Refining a nanobody against a Flavobacterium Hpt domain protein

The starting design is a 118-residue nanobody that sits against the helices of an Hpt domain-containing protein from Flavobacterium. The structures and binding effects described here are model predictions, and experiments might show something different.

Target: MKEIPNLEYINQLSKANLELKKRLITVLKTEFPNEVKIYETNMASYHYKEAAENVHKLKHKIALLGLEKGYDITRNFEEQLKKDRNESQGEFEKILINIKIFLDKL

Starting nanobody: QVQLVEYGGGSVQAGGYLRLSCVASGSIDDLLGMGWYRQAPGKERELVASILVFGPTYYADSVKGRFTISRDNAKNTVYLQMNSLKPEDTAVYYCAALTYRSLEGLYWGQGTQVTVSS

Computed backbone of the complex, before any changes:
């Protein structure tokens, strides 16, 4: 089964506070595209150590959006980049596309 | 399982300050955020401040400009600096945490009493 980005954790965190929920969604819609752009720049330049830091920040947003398998894939990809490897790049970048599609519809 | 322990509560005169801390332990690799709630007698528990693991913070209107939340990632500790305290801030303050792997809702500490006298 393919998992889908969702607001389940955001709803748990913000349950009694609609303003917090709106703020969390705004943070994701603002920060995610910028962080992906930086990641892509570092990967294109083969700056894998810097890309690992970008992936680390994206990992937390992936988790907040409820992507449990995506979090594990992202954690593994982060570790690969720290060792100058990139085997999971394709899987990771599919996760980013799915998140972009989800955030665009919000 | 995440365990949360609060420190730093006590009594202070109005206009004073306190600094609360909350140390998280257990299955903490999956933390997404932490925060502070408070509950005065006869009232519902309300969110005071929160901080996501990647940095963004939130404050209730009643504490903006007076309270500051911060996180020390190396120590898995969240702090609440409380300045310009008012008698209305008197409450039990609870640390809370949200983790990625649990759909059980927030984890809670046992609470620490803050009393602000006029």
């Amino acid at each position: 089964m393919k998992e889908i980005p969702n607001l389940e954790y955001i709803n748990q965190l913000s349950k009694a506070n609609l303003e917090l929920k709106k703020r969390l969604i705004t943070v994701l819609k603002t920060e995610f595209p910028n962080e992906v752009k930086i990641y892509e720049t570092n990967m294109a330049s083969y700056h894998y150590k810097e890309a690992a830091e970008n992936v680390h920040k994206l990992k937390h947003k992936i988790a907040l959006l409820g992507l449990e398998k995506g979090y594990d894939i992202t954690r593994n990809f982060e570790e690969q980049l720290k060792k100058d490897r990139n085997e999971s790049q394709g899987e990771f970048e599919k996760i980013l596309i799915n998140i972009k599609i989800f955030l665009d519809k919000l | 399982q995440v365990q949360l322990v609060e420190y730093g509560g006590g009594s202070v005169q109005a206009g004073g300050y306190l600094r609360l801390s909350c140390v998280a332990s257990g299955s903490i690799d999956d933390l997404l955020g932490m925060g502070w709630y408070r509950q005065a007698p006869g009232k519902e528990r309300e969110l005071v401040a929160s901080i996501l693991v990647f940095g963004p913070t939130y404050y209730a209107d009643s504490v903006k400009g007076r309270f500051t939340i911060s996180r020390d990632n190396a120590k898995n500790t969240v702090y609440l600096q409380m300045n310009s305290l008012k008698p209305e801030d008197t409450a039990v303050y609870y640390c809370a945490a949200l983790t990625y792997r649990s759909l059980e809702g927030l984890y809670w500490g046992q609470g620490t009493q803050v009393t602000v006298s006029s």

Residues are numbered sequentially along each chain, not by an antibody scheme. In CDR1, the binder's L32 rests on the target's Y9, A63 and L64. CDR2 covers a stretch that includes the target's L20, L24, V27 and H60, while CDR3 reaches from the target's Q12 and L13 across to Y71. Each mutant is built on the running best and compared with it.

The binder's R101, in CDR3, lies near another positive charge, the target's R75. Would R101Y make the binder better? Probably not; it is predicted to be worse, and the arginine stays. The model cannot place the tyrosine with confidence, so the contacts offer no explanation.

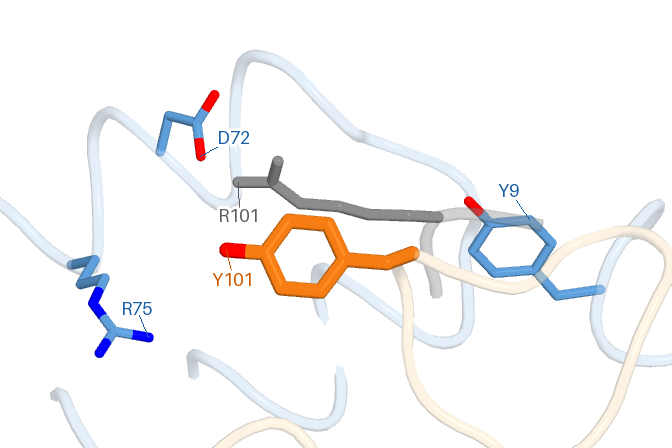
R101Y with the target's Y9, D72 and R75, showing the old side chain in gray, the new one in orange and target residues in blue. Throughout, dashed lines are the polar contacts of just the one model drawn; a bond that most other predictions lack is treated as absent in the text.

R101K keeps a positive charge at that position near the target's R75. Is it bad news for binding? No, the prediction is about neutral, and the running best stands. The lysine's placement is also uncertain. Since lysine is tolerated and tyrosine is not, the charge may be useful despite its neighbor.

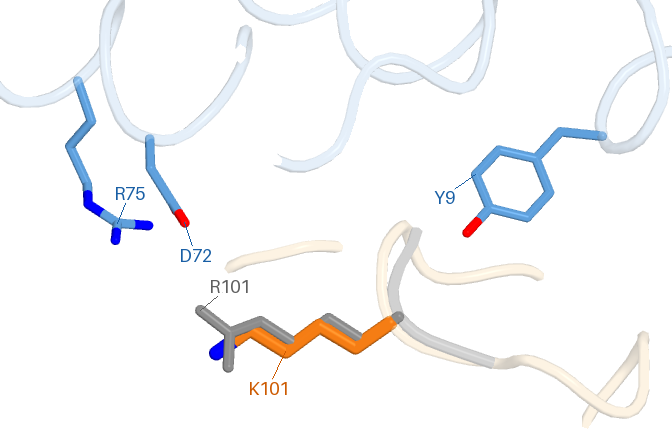
R101K with the target's Y9, D72 and R75.

The binder's Y100 packs against the target's Y9, A63, E68 and Y71 and hydrogen-bonds to the backbone of E68, while L103, also in CDR3, has no consistent contact. Is Y100F+L103I harmful or helpful to the complex? Very helpful, in the model, and it becomes the running best. F100 keeps all four packing partners without the hydrogen bond, and I103 still makes no lasting contact. The site may want the ring more than the hydroxyl, though neither change can be credited alone.

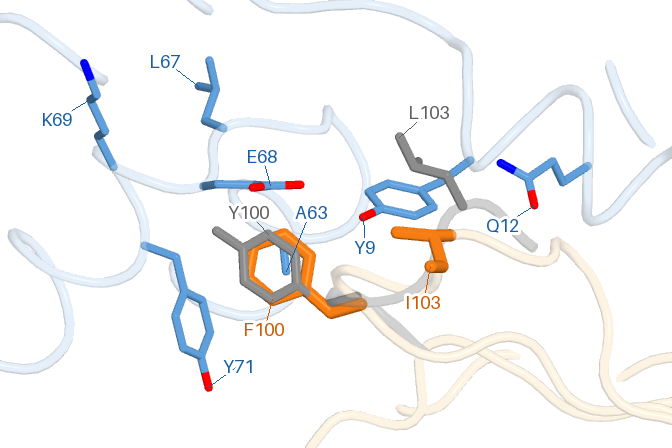
Y100F+L103I with the target's Y9, Q12, A63, L67, E68, K69 and Y71.

In CDR1, the binder's L31 does not reliably touch the target, and in CDR2, P56 rests on the target's V27. Would L31I+P56V improve the design? Probably not; it looks worse and is dropped. V56 touches the target's R23 and L24 as well as V27, but the binder's L47, Y58 and L98 each lose a contact. The pose may have shifted, and either change could be responsible.

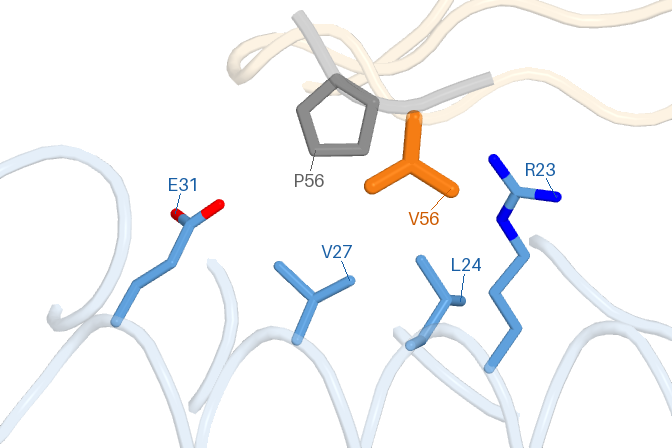
P56V with the target's R23, L24, V27 and E31.

The binder's F54, in CDR2, lies against the target's V27, H60, K61 and L64. Is F54L bad news for binding? Yes, predicted binding suffers, so the phenylalanine stays. Leucine picks up the target's L28 but lets go of H60. A broad, flat ring probably spans this patch better than a smaller, branched side chain.

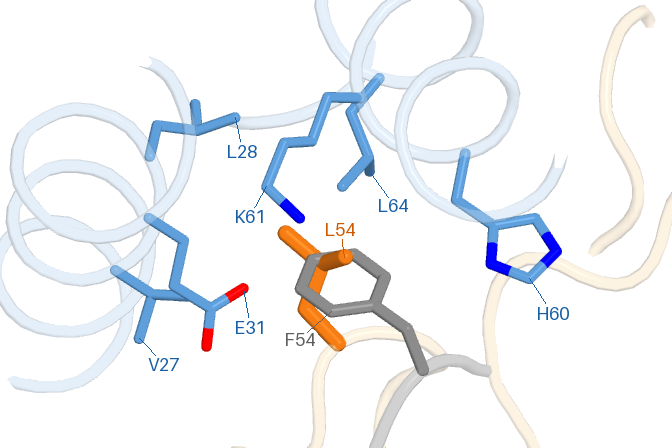
F54L with the target's V27, L28, E31, H60, K61 and L64.

The binder's L98, in CDR3, meets the target's Y9, Q12 and L13. Does L98F harm or help? It is predicted to harm, and leucine is kept. F98 touches only L13, and the binder's L32 loses the target's Y9 and A63. A rigid ring may fit poorly here and disturb the packing nearby.

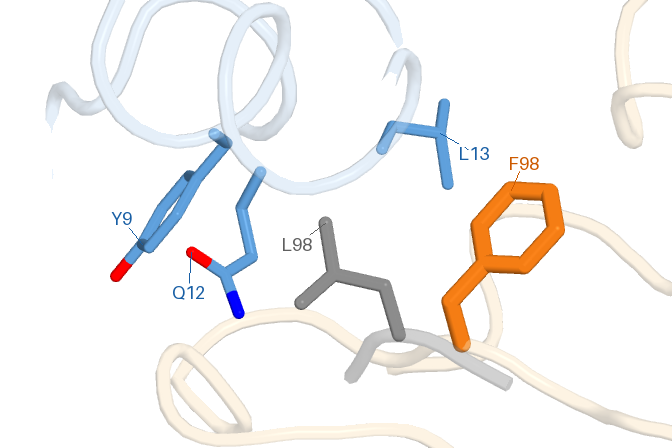
L98F with the target's Y9, Q12 and L13.

Further along CDR3, the binder's G105 just grazes the target's Q12. Would G105N make a better binder? Probably not; the model rates it worse, and it is set aside. Asparagine packs against the target's Y9 and Q12, while the binder's F54 slips off V27. The added contact brings no benefit, perhaps because the loop needs glycine's flexibility.

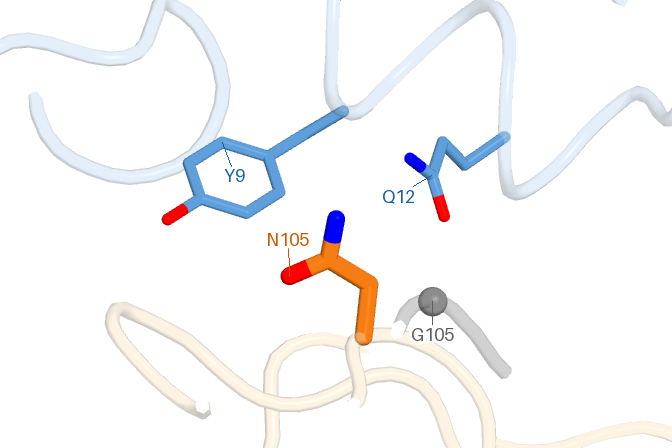
G105N with the target's Y9 and Q12.

The binder's I28, in CDR1, has no regular partner on the target, whereas F54 touches V27, H60, K61 and L64. Is I28V+F54L bad news? Yes, binding is expected to weaken, and neither change is kept. V28 stays out of contact, and L54 again trades the target's H60 for L28. Since F54L fares worse alone, it is the likelier cause.

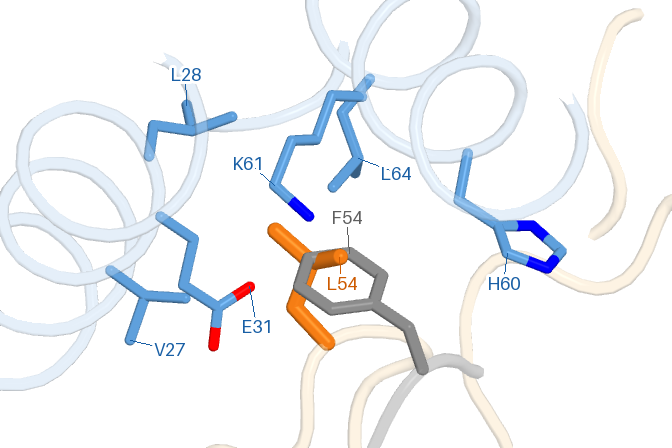
F54L with the target's V27, L28, E31, H60, K61 and L64.

L98W puts the largest side chain where the binder's leucine meets the target's Y9, Q12 and L13. Is that harmful or helpful? Harmful, by prediction, so L98 remains. Like phenylalanine, tryptophan holds only L13. The binder's F100 gains a backbone hydrogen bond to the target's Y9, but R101 loses its hydrogen bonds to Y9 and E68, suggesting that the bulk pushes CDR3 out of place.

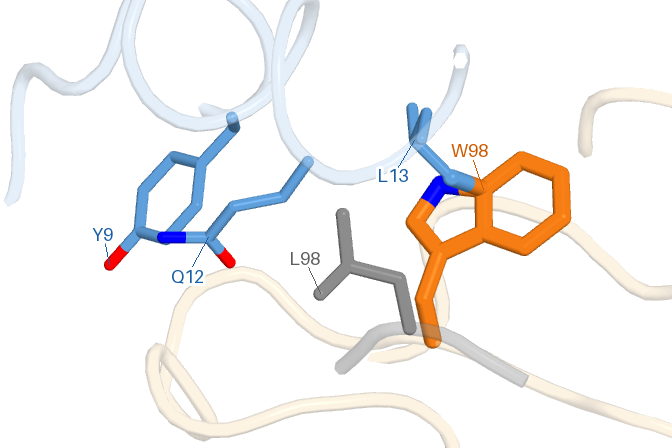
L98W with the target's Y9, Q12 and L13.

The binder's D30, in CDR1, only brushes the target's Y71. Would D30L make the binder better? Probably yes, and by a large predicted margin, making it the running best. Leucine packs against both H60 and Y71 of the target. A charged aspartate is costly to strip of water, whereas a hydrophobic side chain can settle against these two rings, which likely explains the gain.

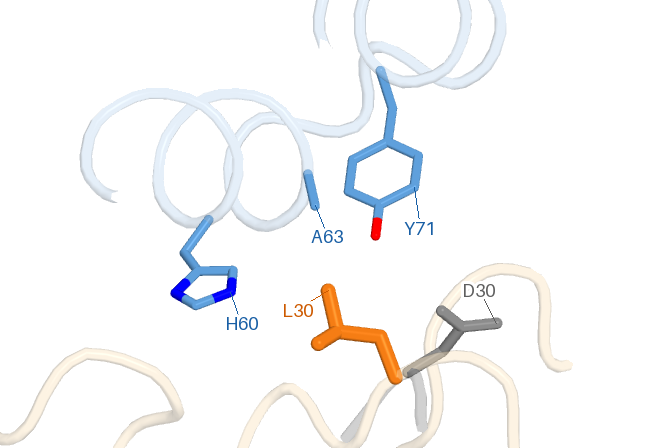
D30L with the target's H60, A63 and Y71.

In CDR3, the binder's L98 touches the target's Y9, Q12 and L13, and S102 scarcely reaches Y9. Is L98W+S102W bad news for binding? Yes, predicted binding falls sharply, and the pair is discarded. Neither tryptophan has a dependable modelled position. Crowding is plausible, given how L98W fares alone, but the share due to S102W is unknown.

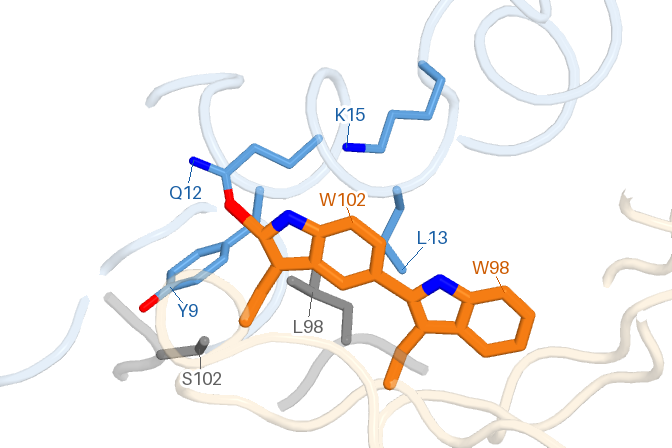
L98W+S102W with the target's Y9, Q12, L13 and K15.

The binder's G33, in CDR1, makes only glancing contact with the target's L13. Is G33A harmful or helpful? The model finds it helpful, and it joins the running best. Alanine packs against L13, although the binder's L98 gives up that residue and Y37 loses the target's K15. The added methyl group probably fills a small hydrophobic gap.

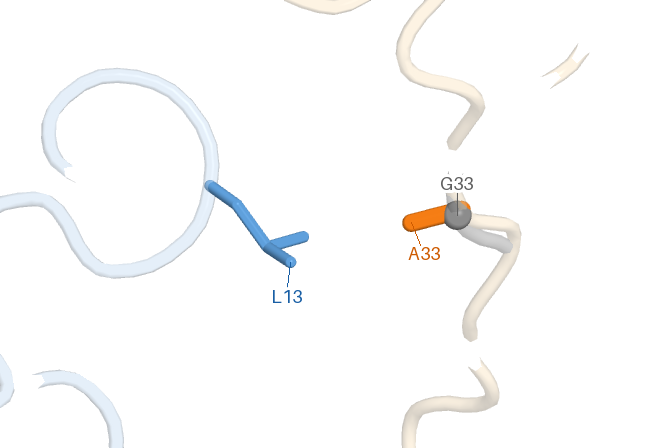
G33A with the target's L13.

The binder's L98 now rests on the target's Y9 and Q12. Would L98Q be an improvement? Probably not; it looks worse, and leucine stays. Glutamine retains only Y9. With two aromatic residues and a polar one all faring worse, the position seems to need both leucine's moderate size and its hydrophobicity.

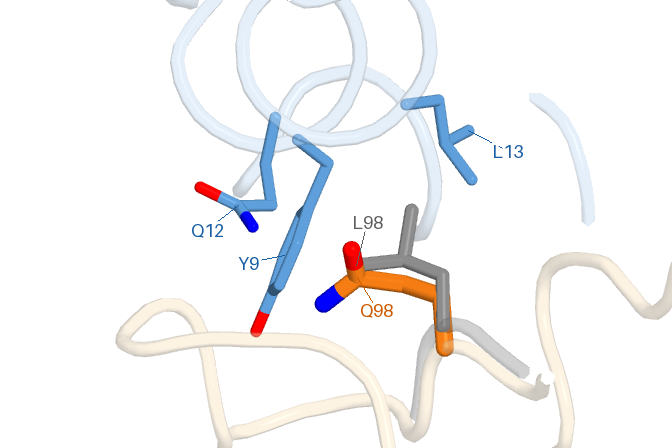
L98Q with the target's Y9, Q12 and L13.

With L30 and A33 in place, the binder's F54 still covers the target's V27, H60, K61 and L64. Is F54L bad news in this setting? Yes, the predicted loss is large, and the change is rejected. This time leucine touches only the target's K57 and H60, leaving V27, K61 and L64. Its partners differ from before, but again it seems unable to span the patch as the ring does.

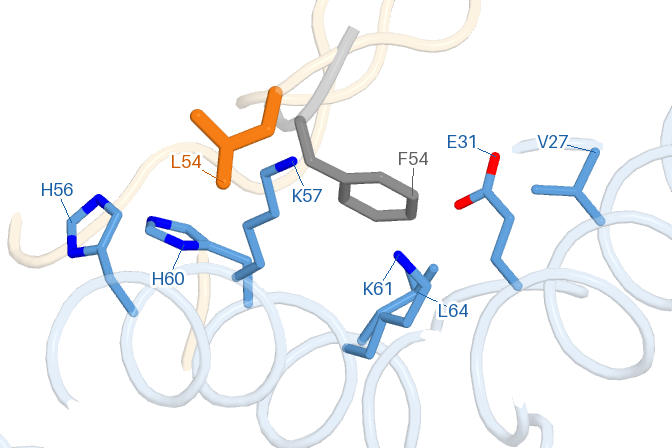
F54L with the target's V27, E31, H56, K57, H60, K61 and L64.

F54Q puts a polar amide in place of the binder's ring against the target's V27, H60, K61 and L64. Does it harm or help the complex? It does great harm in the model, so F54 stays. Glutamine packs against H60 and hydrogen-bonds to it, but loses the other three partners. That bond evidently cannot make up for the lost hydrophobic packing.

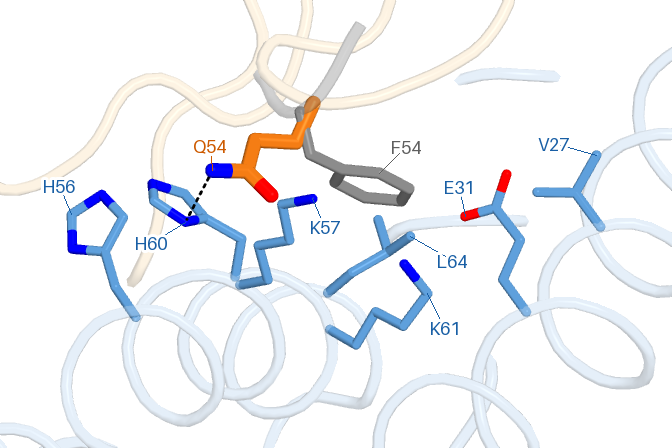
F54Q with the target's V27, E31, H56, K57, H60, K61 and L64.

The binder's P56 sits on the target's V27. Would P56V alone make the binder better? Probably not; predicted binding looks unchanged, and proline is kept. Valine holds V27, while the binder's F54 loses it. Either small nonpolar residue appears to serve. This casts some suspicion on L31I in the earlier pair, although the surrounding sequence differed then.

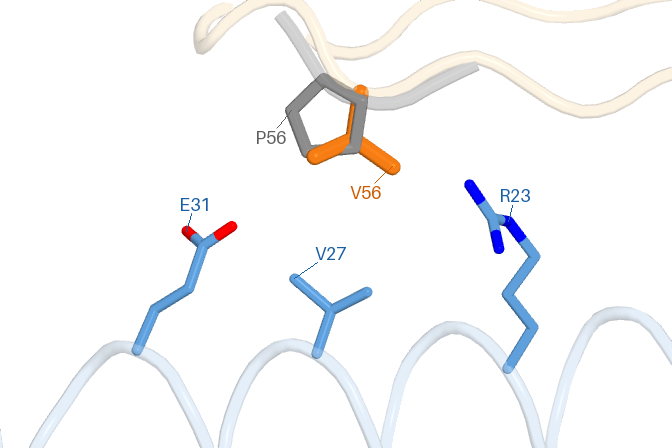
P56V with the target's R23, V27 and E31.

The best design overall carries D30L+G33A+Y100F+L103I. It is predicted to bind far better than the start, and its modelled interface is confident.

Final nanobody: QVQLVEYGGGSVQAGGYLRLSCVASGSIDLLLAMGWYRQAPGKERELVASILVFGPTYYADSVKGRFTISRDNAKNTVYLQMNSLKPEDTAVYYCAALTFRSIEGLYWGQGTQVTVSS

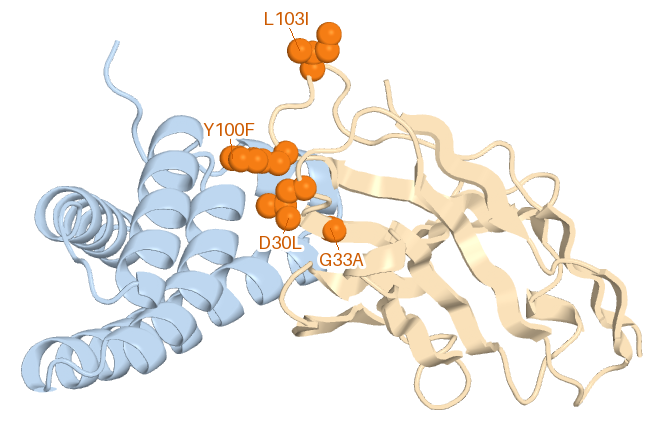
The final complex, with the target in pale blue, the binder in pale orange and the side chains that differ from the start as orange spheres.

For this target, the predictions favor hydrophobic side chains of well-matched size. The binder needs a phenylalanine at 54 across the target's V27, H60, K61 and L64, a leucine at 30 against H60 and Y71, an alanine at 33 on L13, and a leucine at 98 beside Y9 and Q12. An aromatic ring at 100 meets the target's Y9, A63, E68 and Y71, with phenylalanine favored only as tested alongside L103I. The binder's L32, L52, V53, T57 and Y58 also contribute contacts, but were never varied.

The predictions also favor a positive charge at the binder's position 101, where the arginine in the final model forms a salt bridge with the target's D72 despite nearby R75. Position 56 accepts proline or valine. They argue against leucine or glutamine at 54, aromatic residues or glutamine at 98, tyrosine at 101 and asparagine at 105. An extra contact or hydrogen bond is not enough in these models, particularly when it comes at the expense of existing packing.